# Substitutions in an antibody Fv against a Sphingobacterium HPt domain

The target was an HPt domain-containing protein from Sphingobacterium, possibly one domain of a longer chain. The site was a largely helical surface with a short loop, where methionines and aromatic residues lay among polar and acidic ones.

Target sequence: MIYQIIKPEIIQSAMMNNVEMIKQFLELYLLHTPLDFEKLTQAVSKKNKVDIAHYAHHIKPTMEYIGASEMRINFQELETLAKSDVLVEELEDTFTTIGKQFDLLMTELQSYLESLP

Starting Fv: VH: QVQLQESGPGLVKPSETLSVTCTVSGGSSSRGFYLLGWIRQPPGKGLEWIGSIYNNGSTNYNPSLKSRVTISVDTSKNQFSLKLSSVTAADTAVYYCARGGGIDFYGKDLGIGGYFAHWGQGTLVTVSS VL: DIQMTQSPSTLSASVGDSVTITCRASQSVSNFLAWYQQKPGKAPKLLIYKASTLQSGVPSRFSGSGSGTEFTLTISSLQPDDFATYYCQQSFSSSLTFGQGTKLEIK

Predicted complex (target, then binder):
Amino acid sequence: MIYQIIKPEIIQSAMMNNVEMIKQFLELYLLHTPLDFEKLTQAVSKKNKVDIAHYAHHIKPTMEYIGASEMRINFQELETLAKSDVLVEELEDTFTTIGKQFDLLMTELQSYLESLP
Amino acid sequence: QVQLQESGPGLVKPSETLSVTCTVSGGSSSRGFYLLGWIRQPPGKGLEWIGSIYNNGSTNYNPSLKSRVTISVDTSKNQFSLKLSSVTAADTAVYYCARGGGIDFYGKDLGIGGYFAHWGQGTLVTVSS
Amino acid sequence: DIQMTQSPSTLSASVGDSVTITCRASQSVSNFLAWYQQKPGKAPKLLIYKASTLQSGVPSRFSGSGSGTEFTLTISSLQPDDFATYYCQQSFSSSLTFGQGTKLEIK
């Protein structure tokens, strides 16, 4: 399987190649991360820049453990824009990109989890 | 706060088995995820990783020691054991246990990364006739 | 096994100096690189993980950089408490390895 968002080699290294720990981590990720992404989505909808920065900052570190380097960069950009003087409308393109990446990410994580013995 | 305490024999004769126990206290890993590592340091020398064990019993061993090492866990006592067989003077070292960390998942340290954030004080084991 | 090579082996410096310690991996370890400080008779203390993330409670004069095969630990404005031995460690492979150590001594 060729993945666009995740890097299985990074996930494997983070868990010292322990398949059972990889499975448990993926299940945890799939359970919690959509909930926090929904909070970010609501913060954007309500034009709440403080909450946008907070949830972008909160989700961003998890991208490193799954090899999602481009997503991490985009979450950092979103956080930076939310902390600046720009209007929420100025960060909408970045958020739209993240949203598409997030949908693909969830599909890839589920596919990777199902591929494990 | 997670606390680790090694206990061991102090002195072991050549060809015998070195045994060290690590008792883990404190800590609040609510998901039961963690990695415990064994690291040793010969006097005046550097650090050498011996092996690691997840709380589910899965192990990884240093290939140069693998034929002589057994790491085990007794989760009912929060105790981890290191056994190193057929010891020689080269096995004289301070033996440390350490808990993994450095995987931050939504503000929680899962303790499953190979970055050892919490260390015991170490116990010296001397191999001598 | 991934070999980790530190340089220099020994470094002399004065309080107030800035110093840099390097760590080179025999193959890419991505950002799975940690730095430890160890004082005589004490256990190692984690300073930096993921190549550049500062551990809680570690002073900001410590910083790490690098990825892949080359990494640096920088200590700015050295304090007396910073004279110790420093180790790098990779956790990319299932066989963890440490560098041989760098002793930072007072000049």

HC and LC mark the antibody's heavy and light chains, each numbered sequentially. Every structure and binding outcome described here was computed rather than measured. Each step modified the parent sequence, the best design up to that point. The starting Fv could not be placed reliably on the target.

## Loops of both chains

With HC R31Y/N60D and LC S30K/N31L in place, predicted binding fell. Neither complex was defined well enough to explain why, and the starting Fv remained the parent sequence.

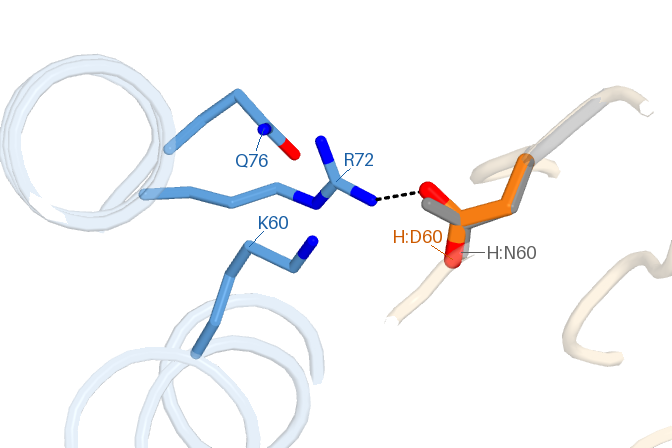
HC N60D is shown with target K60, R72 and Q76, the old binder overlaid on the new pose (old side chain gray, new orange, target blue). In every panel, a dashed line is a polar contact in that particular model; the discussion ignores those that don't recur across predictions.

Checked in silico, HC L35I/N56S/I103F looked like a downgrade and was discarded. The binding geometry remained uncertain, so no contact could account for the loss.

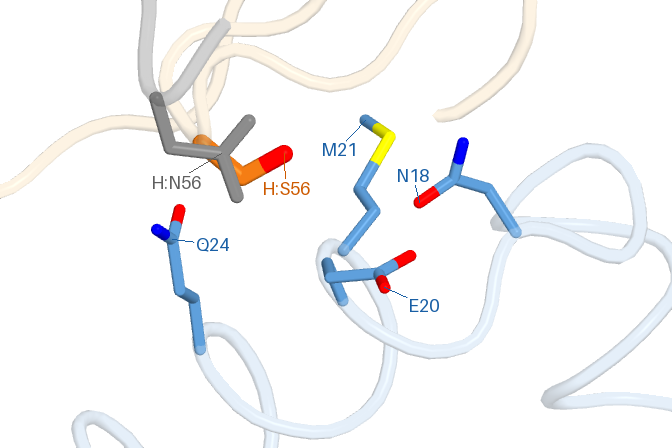
HC N56S is shown with target N18, E20, M21 and Q24, the old binder overlaid on the new pose.

Once HC S58D/L110Y and LC F92L were made, the modelled interaction was undermined. This step also lacked an interpretable pose and was not carried forward.

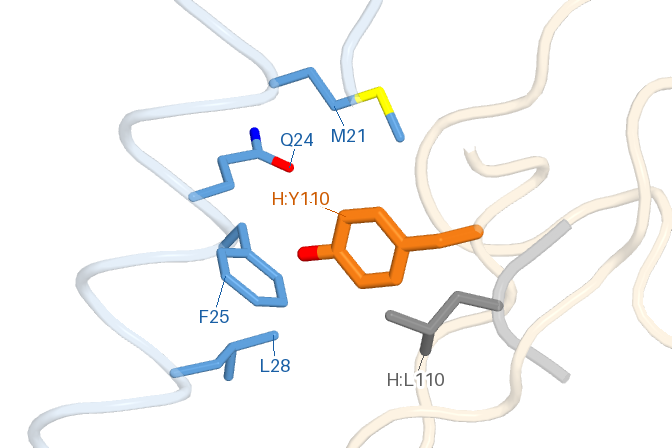
HC L110Y is shown with target M21, Q24, F25 and L28.

Introducing HC G100N gave tighter predicted binding and a new parent sequence. The complex now had a defined pose, yet the asparagine made no stable target contact. Replacing a flexible glycine may have restrained CDR-H3, although the contacts did not establish this.

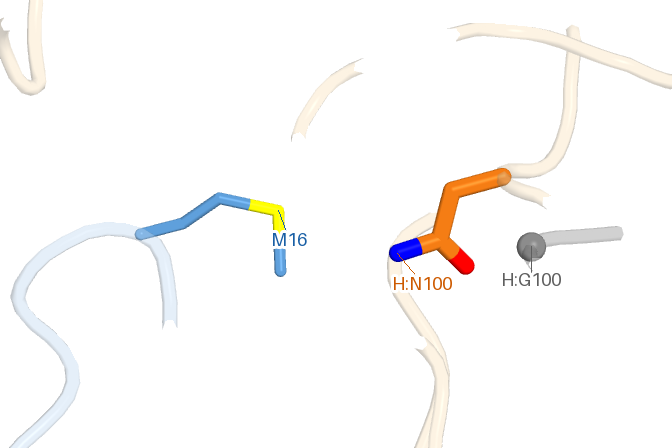
HC G100N is shown with target M16.

## CDR-H3 and its neighbours on the hydrophobic face

With HC F105W and LC K50N/S93E in place, predicted binding fell, and the set was dropped. In the parent sequence, HC F105 lay against target F25, L28 and Y29, LC K50 formed a salt bridge with target E64, and LC S93 grazed target N17. The variant had no dependable pose. Crowding by tryptophan or loss of the charge pair could have contributed.

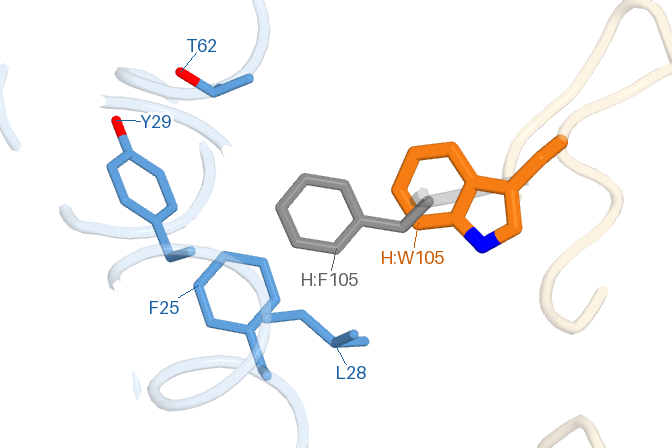
HC F105W is shown with target F25, L28, Y29 and T62, the variant overlaid on the earlier pose.

In silico, HC Y54L/Y106F with LC S93N looked about neutral and was not adopted. In a shifted pose, HC L54 retained target M21 but lost the tyrosine's contacts with target M15, M16 and N18. HC Y106 had packed against target H32 and T33 and hydrogen-bonded to T33 and D36, whereas HC F106 made a backbone hydrogen bond to target H58. LC N93 only brushed target M16. New packing by HC R31 and F33 may have offset the losses.

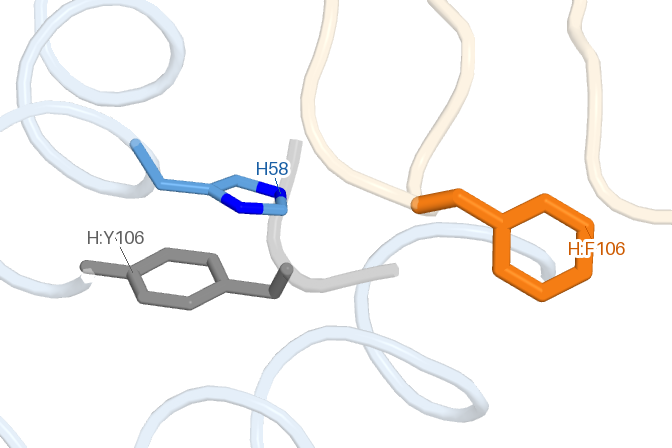
HC Y106F is shown with target H58, the old binder overlaid on the new pose.

Once HC Y54F/S58N/L110Y/G111P was made, the modelled interaction was strengthened, and this became the parent sequence. HC F54 gave up a hydrogen bond to the target M15 backbone but still covered target M16, N18 and M21. HC N58 and P111 turned marginal contacts into packing against target N18 and M21, respectively.

HC L110 had reached only target F25, while the larger, hydroxyl-bearing tyrosine spanned target M21, F25 and L28 and hydrogen-bonded to Q24 and the F25 backbone. This plausibly helped, but it was not isolated, and HC L110Y had also belonged to an earlier losing set.

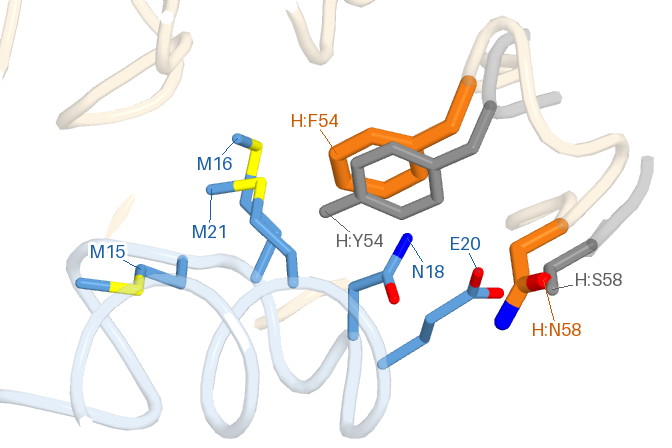
HC Y54F/S58N is shown with target M15, M16, N18, E20 and M21.

## Contacts around the target's loop and flanking helices

Introducing HC F33S in CDR-H1 gave much looser predicted binding and was rejected. The phenylalanine had rested on target E20, M21 and Q24, whereas serine scarcely reached M21 and Q24. HC N56, Y110 and I112 also lost contacts, suggesting that the ring helped seat neighbouring loops.

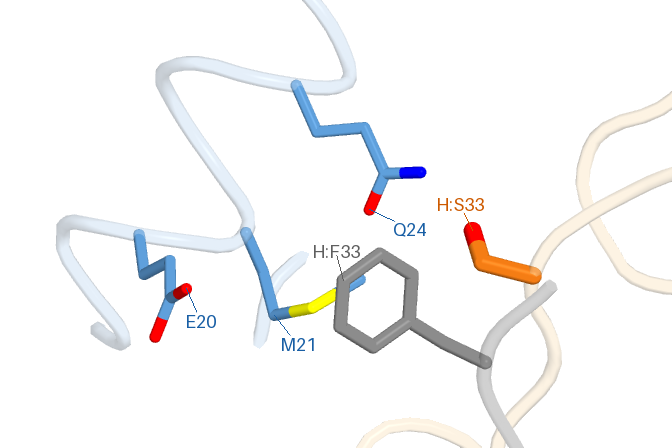
HC F33S is shown with target E20, M21 and Q24.

With HC F54I/N56R in place in CDR-H2, predicted binding fell, and the parent sequence stood. Isoleucine kept only target M21. HC N56 had hydrogen-bonded to target N18 and E20, but arginine lay against target L28 in a displaced pose. A new salt bridge between HC R31 and target D36 apparently did not compensate.

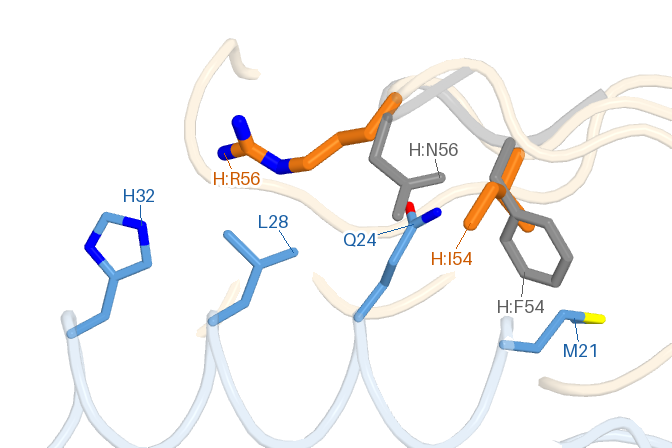
HC F54I/N56R is shown with target M21, Q24, L28 and H32, the old binder overlaid on the new pose.

Checked in silico, HC N100Q with LC S30A/F32A looked like a large downgrade and was discarded. In CDR-L1, LC F32 had covered target I10, S13 and A14, and alanine held none of them. HC N100 and LC S30 had only skimmed target M16 and I10, respectively, and those contacts vanished too. The missing ring was the likeliest cause, though it was not tested alone.

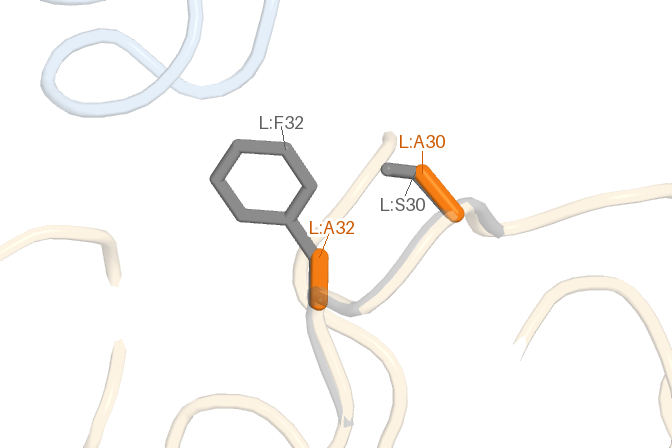
LC S30A/F32A is shown with the old binder overlaid on the new pose and no target residue near enough to draw.

Once HC F33N was made, the modelled interaction was undermined, so phenylalanine stayed. Asparagine packed against target M21 and hydrogen-bonded to Q24, but lost E20. The penalty was smaller than for serine, consistent with a position that rewarded surface coverage more than an added hydrogen bond.

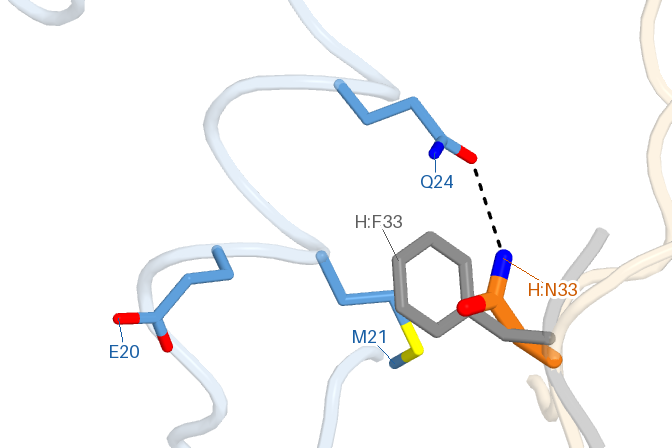
HC F33N is shown with target E20, M21 and Q24.

Introducing HC L36W/N56S gave looser predicted binding and was not retained. Neither residue at HC 36 engaged the target steadily, while HC S56 bonded to target Q24 in place of N18 and E20. The pose moved, separating HC F54 from target N18 and breaking the bond between HC Y106 and target D36. Either the shorter serine or an indirect effect of the bulky tryptophan could have caused this.

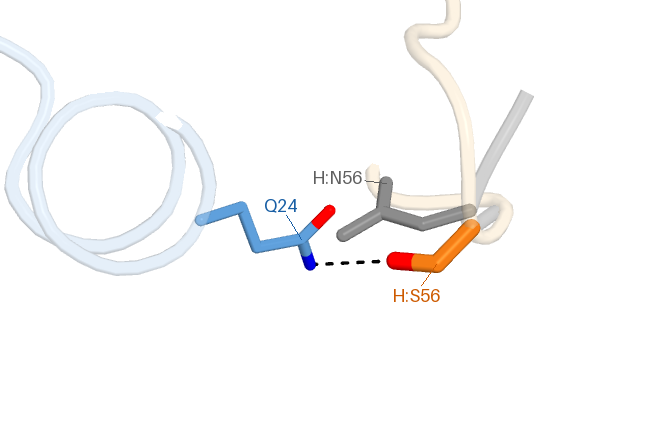
HC N56S is shown with target Q24, the old binder overlaid on the new pose.

With HC F54Y/N56S/Y110F/P111G in place, predicted binding fell sharply, and the set was dropped. The step altered residues packed around target M21 and hydrogen-bonded to target N18, E20 and Q24. No reliable pose remained, so the loss could not be apportioned.

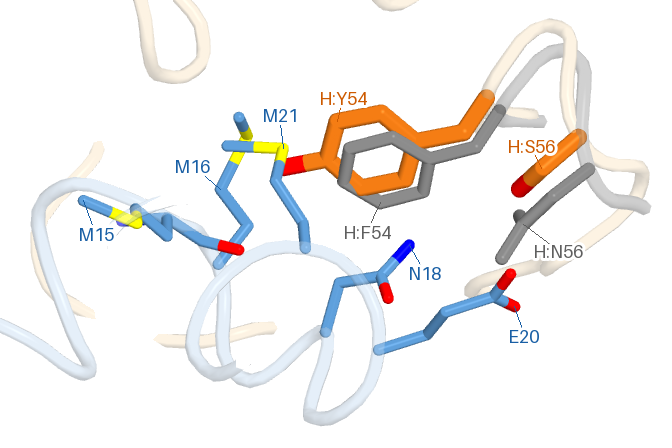
HC F54Y/N56S is shown with target M15, M16, N18, E20 and M21, the variant overlaid on the earlier pose.

## CDR-H3 and the light-chain loops

In silico, HC K108Y/D109Y looked like an upgrade and became the parent sequence. HC Y108 kept the lysine's contact with target L28 and added Q24, while HC 109 had no stable contact before or after. Broader packing by the ring may have outweighed the lost hydrogen bond between HC Y110 and the target F25 backbone, although the substitutions were not separated.

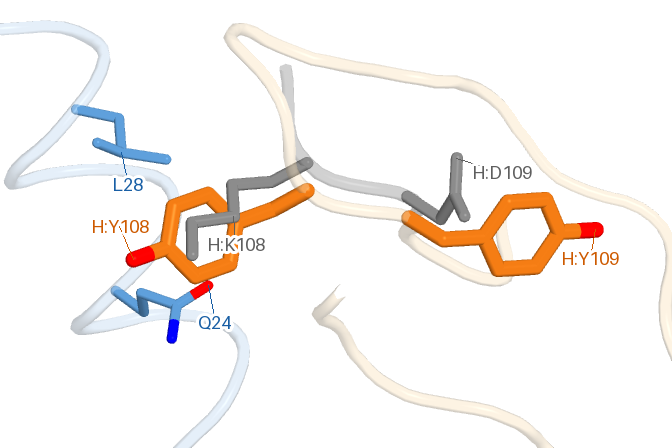
HC K108Y/D109Y is shown with target Q24 and L28.

Once HC F105L and LC K50R were made, the modelled interaction was roughly preserved, and the parent sequence was kept. Leucine held target F25 but lost L28 and Y29. Arginine maintained the salt bridge with target E64 and added packing there, while HC Y106 gained contacts with target L28 and T33. These changes may have cancelled out.

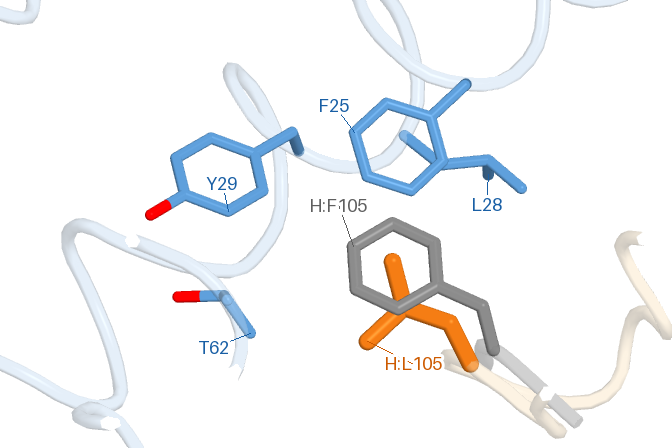
HC F105L is shown with target F25, L28, Y29 and T62.

Introducing HC N100M with LC S93G/S94G gave tighter predicted binding, and the set was kept. Methionine packed against target M16, which asparagine had only grazed, and LC L96 joined it there. LC S93 had lacked a stable contact, whereas the LC G93 backbone hydrogen-bonded to target S13 and N17, and LC F92 lost its bond to target S13. LC G94 remained peripheral. Better burial of target M16 and a closer approach by CDR-L3 were both plausible explanations.

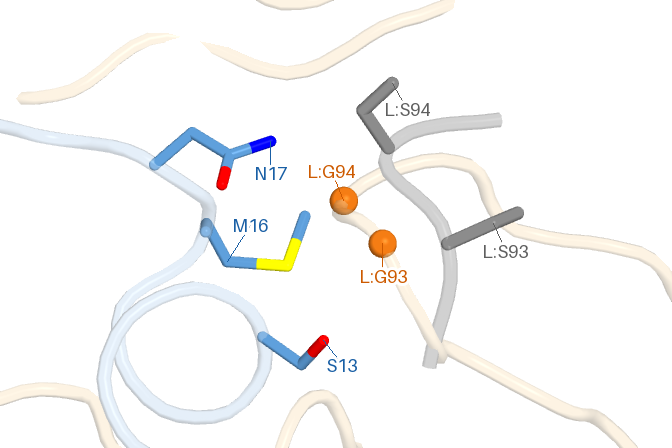
LC S93G/S94G is shown with target S13, M16 and N17.

## The assembled interface

That step produced the best design, with a confidently modelled interface and far better predicted binding than the start. It carried HC Y54F/S58N/G100M/K108Y/D109Y/L110Y/G111P and LC S93G/S94G.

Final Fv: VH: QVQLQESGPGLVKPSETLSVTCTVSGGSSSRGFYLLGWIRQPPGKGLEWIGSIFNNGNTNYNPSLKSRVTISVDTSKNQFSLKLSSVTAADTAVYYCARMGGIDFYGYYYPIGGYFAHWGQGTLVTVSS VL: DIQMTQSPSTLSASVGDSVTITCRASQSVSNFLAWYQQKPGKAPKLLIYKASTLQSGVPSRFSGSGSGTEFTLTISSLQPDDFATYYCQQSFGGSLTFGQGTKLEIK

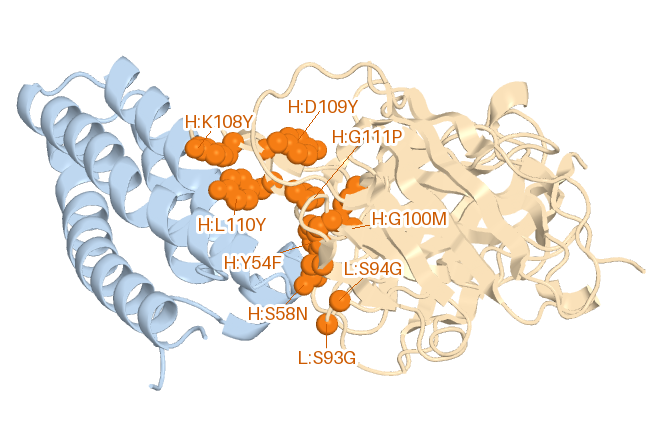
The final complex is shown with the target pale blue, the binder pale orange and side chains that differ from the start as orange spheres.

The predictions favored broad nonpolar coverage of the target's methionines and the adjoining helix. Aromatic rings at HC 33, 54 and 110 surrounded target M21 together with HC P111, while HC M100 and LC L96 packed against target M16. HC F105, Y108 and Y110 covered the target patch around F25 and L28, and LC F32 covered target I10, S13 and A14. Only HC F33 had its packing role supported by single substitutions.

Around this core, the favored designs had asparagine at HC 56 for target N18 and E20, tyrosine at HC 106 for target D36, a positive charge at LC 50 for target E64, and glycine at LC 93 for backbone hydrogen bonds. The predictions argued against small polar residues at HC 33 and glycine at HC 100. With less certainty, because other substitutions came alongside, they also argued against removing the LC F32 ring or replacing HC N56 with serine or arginine.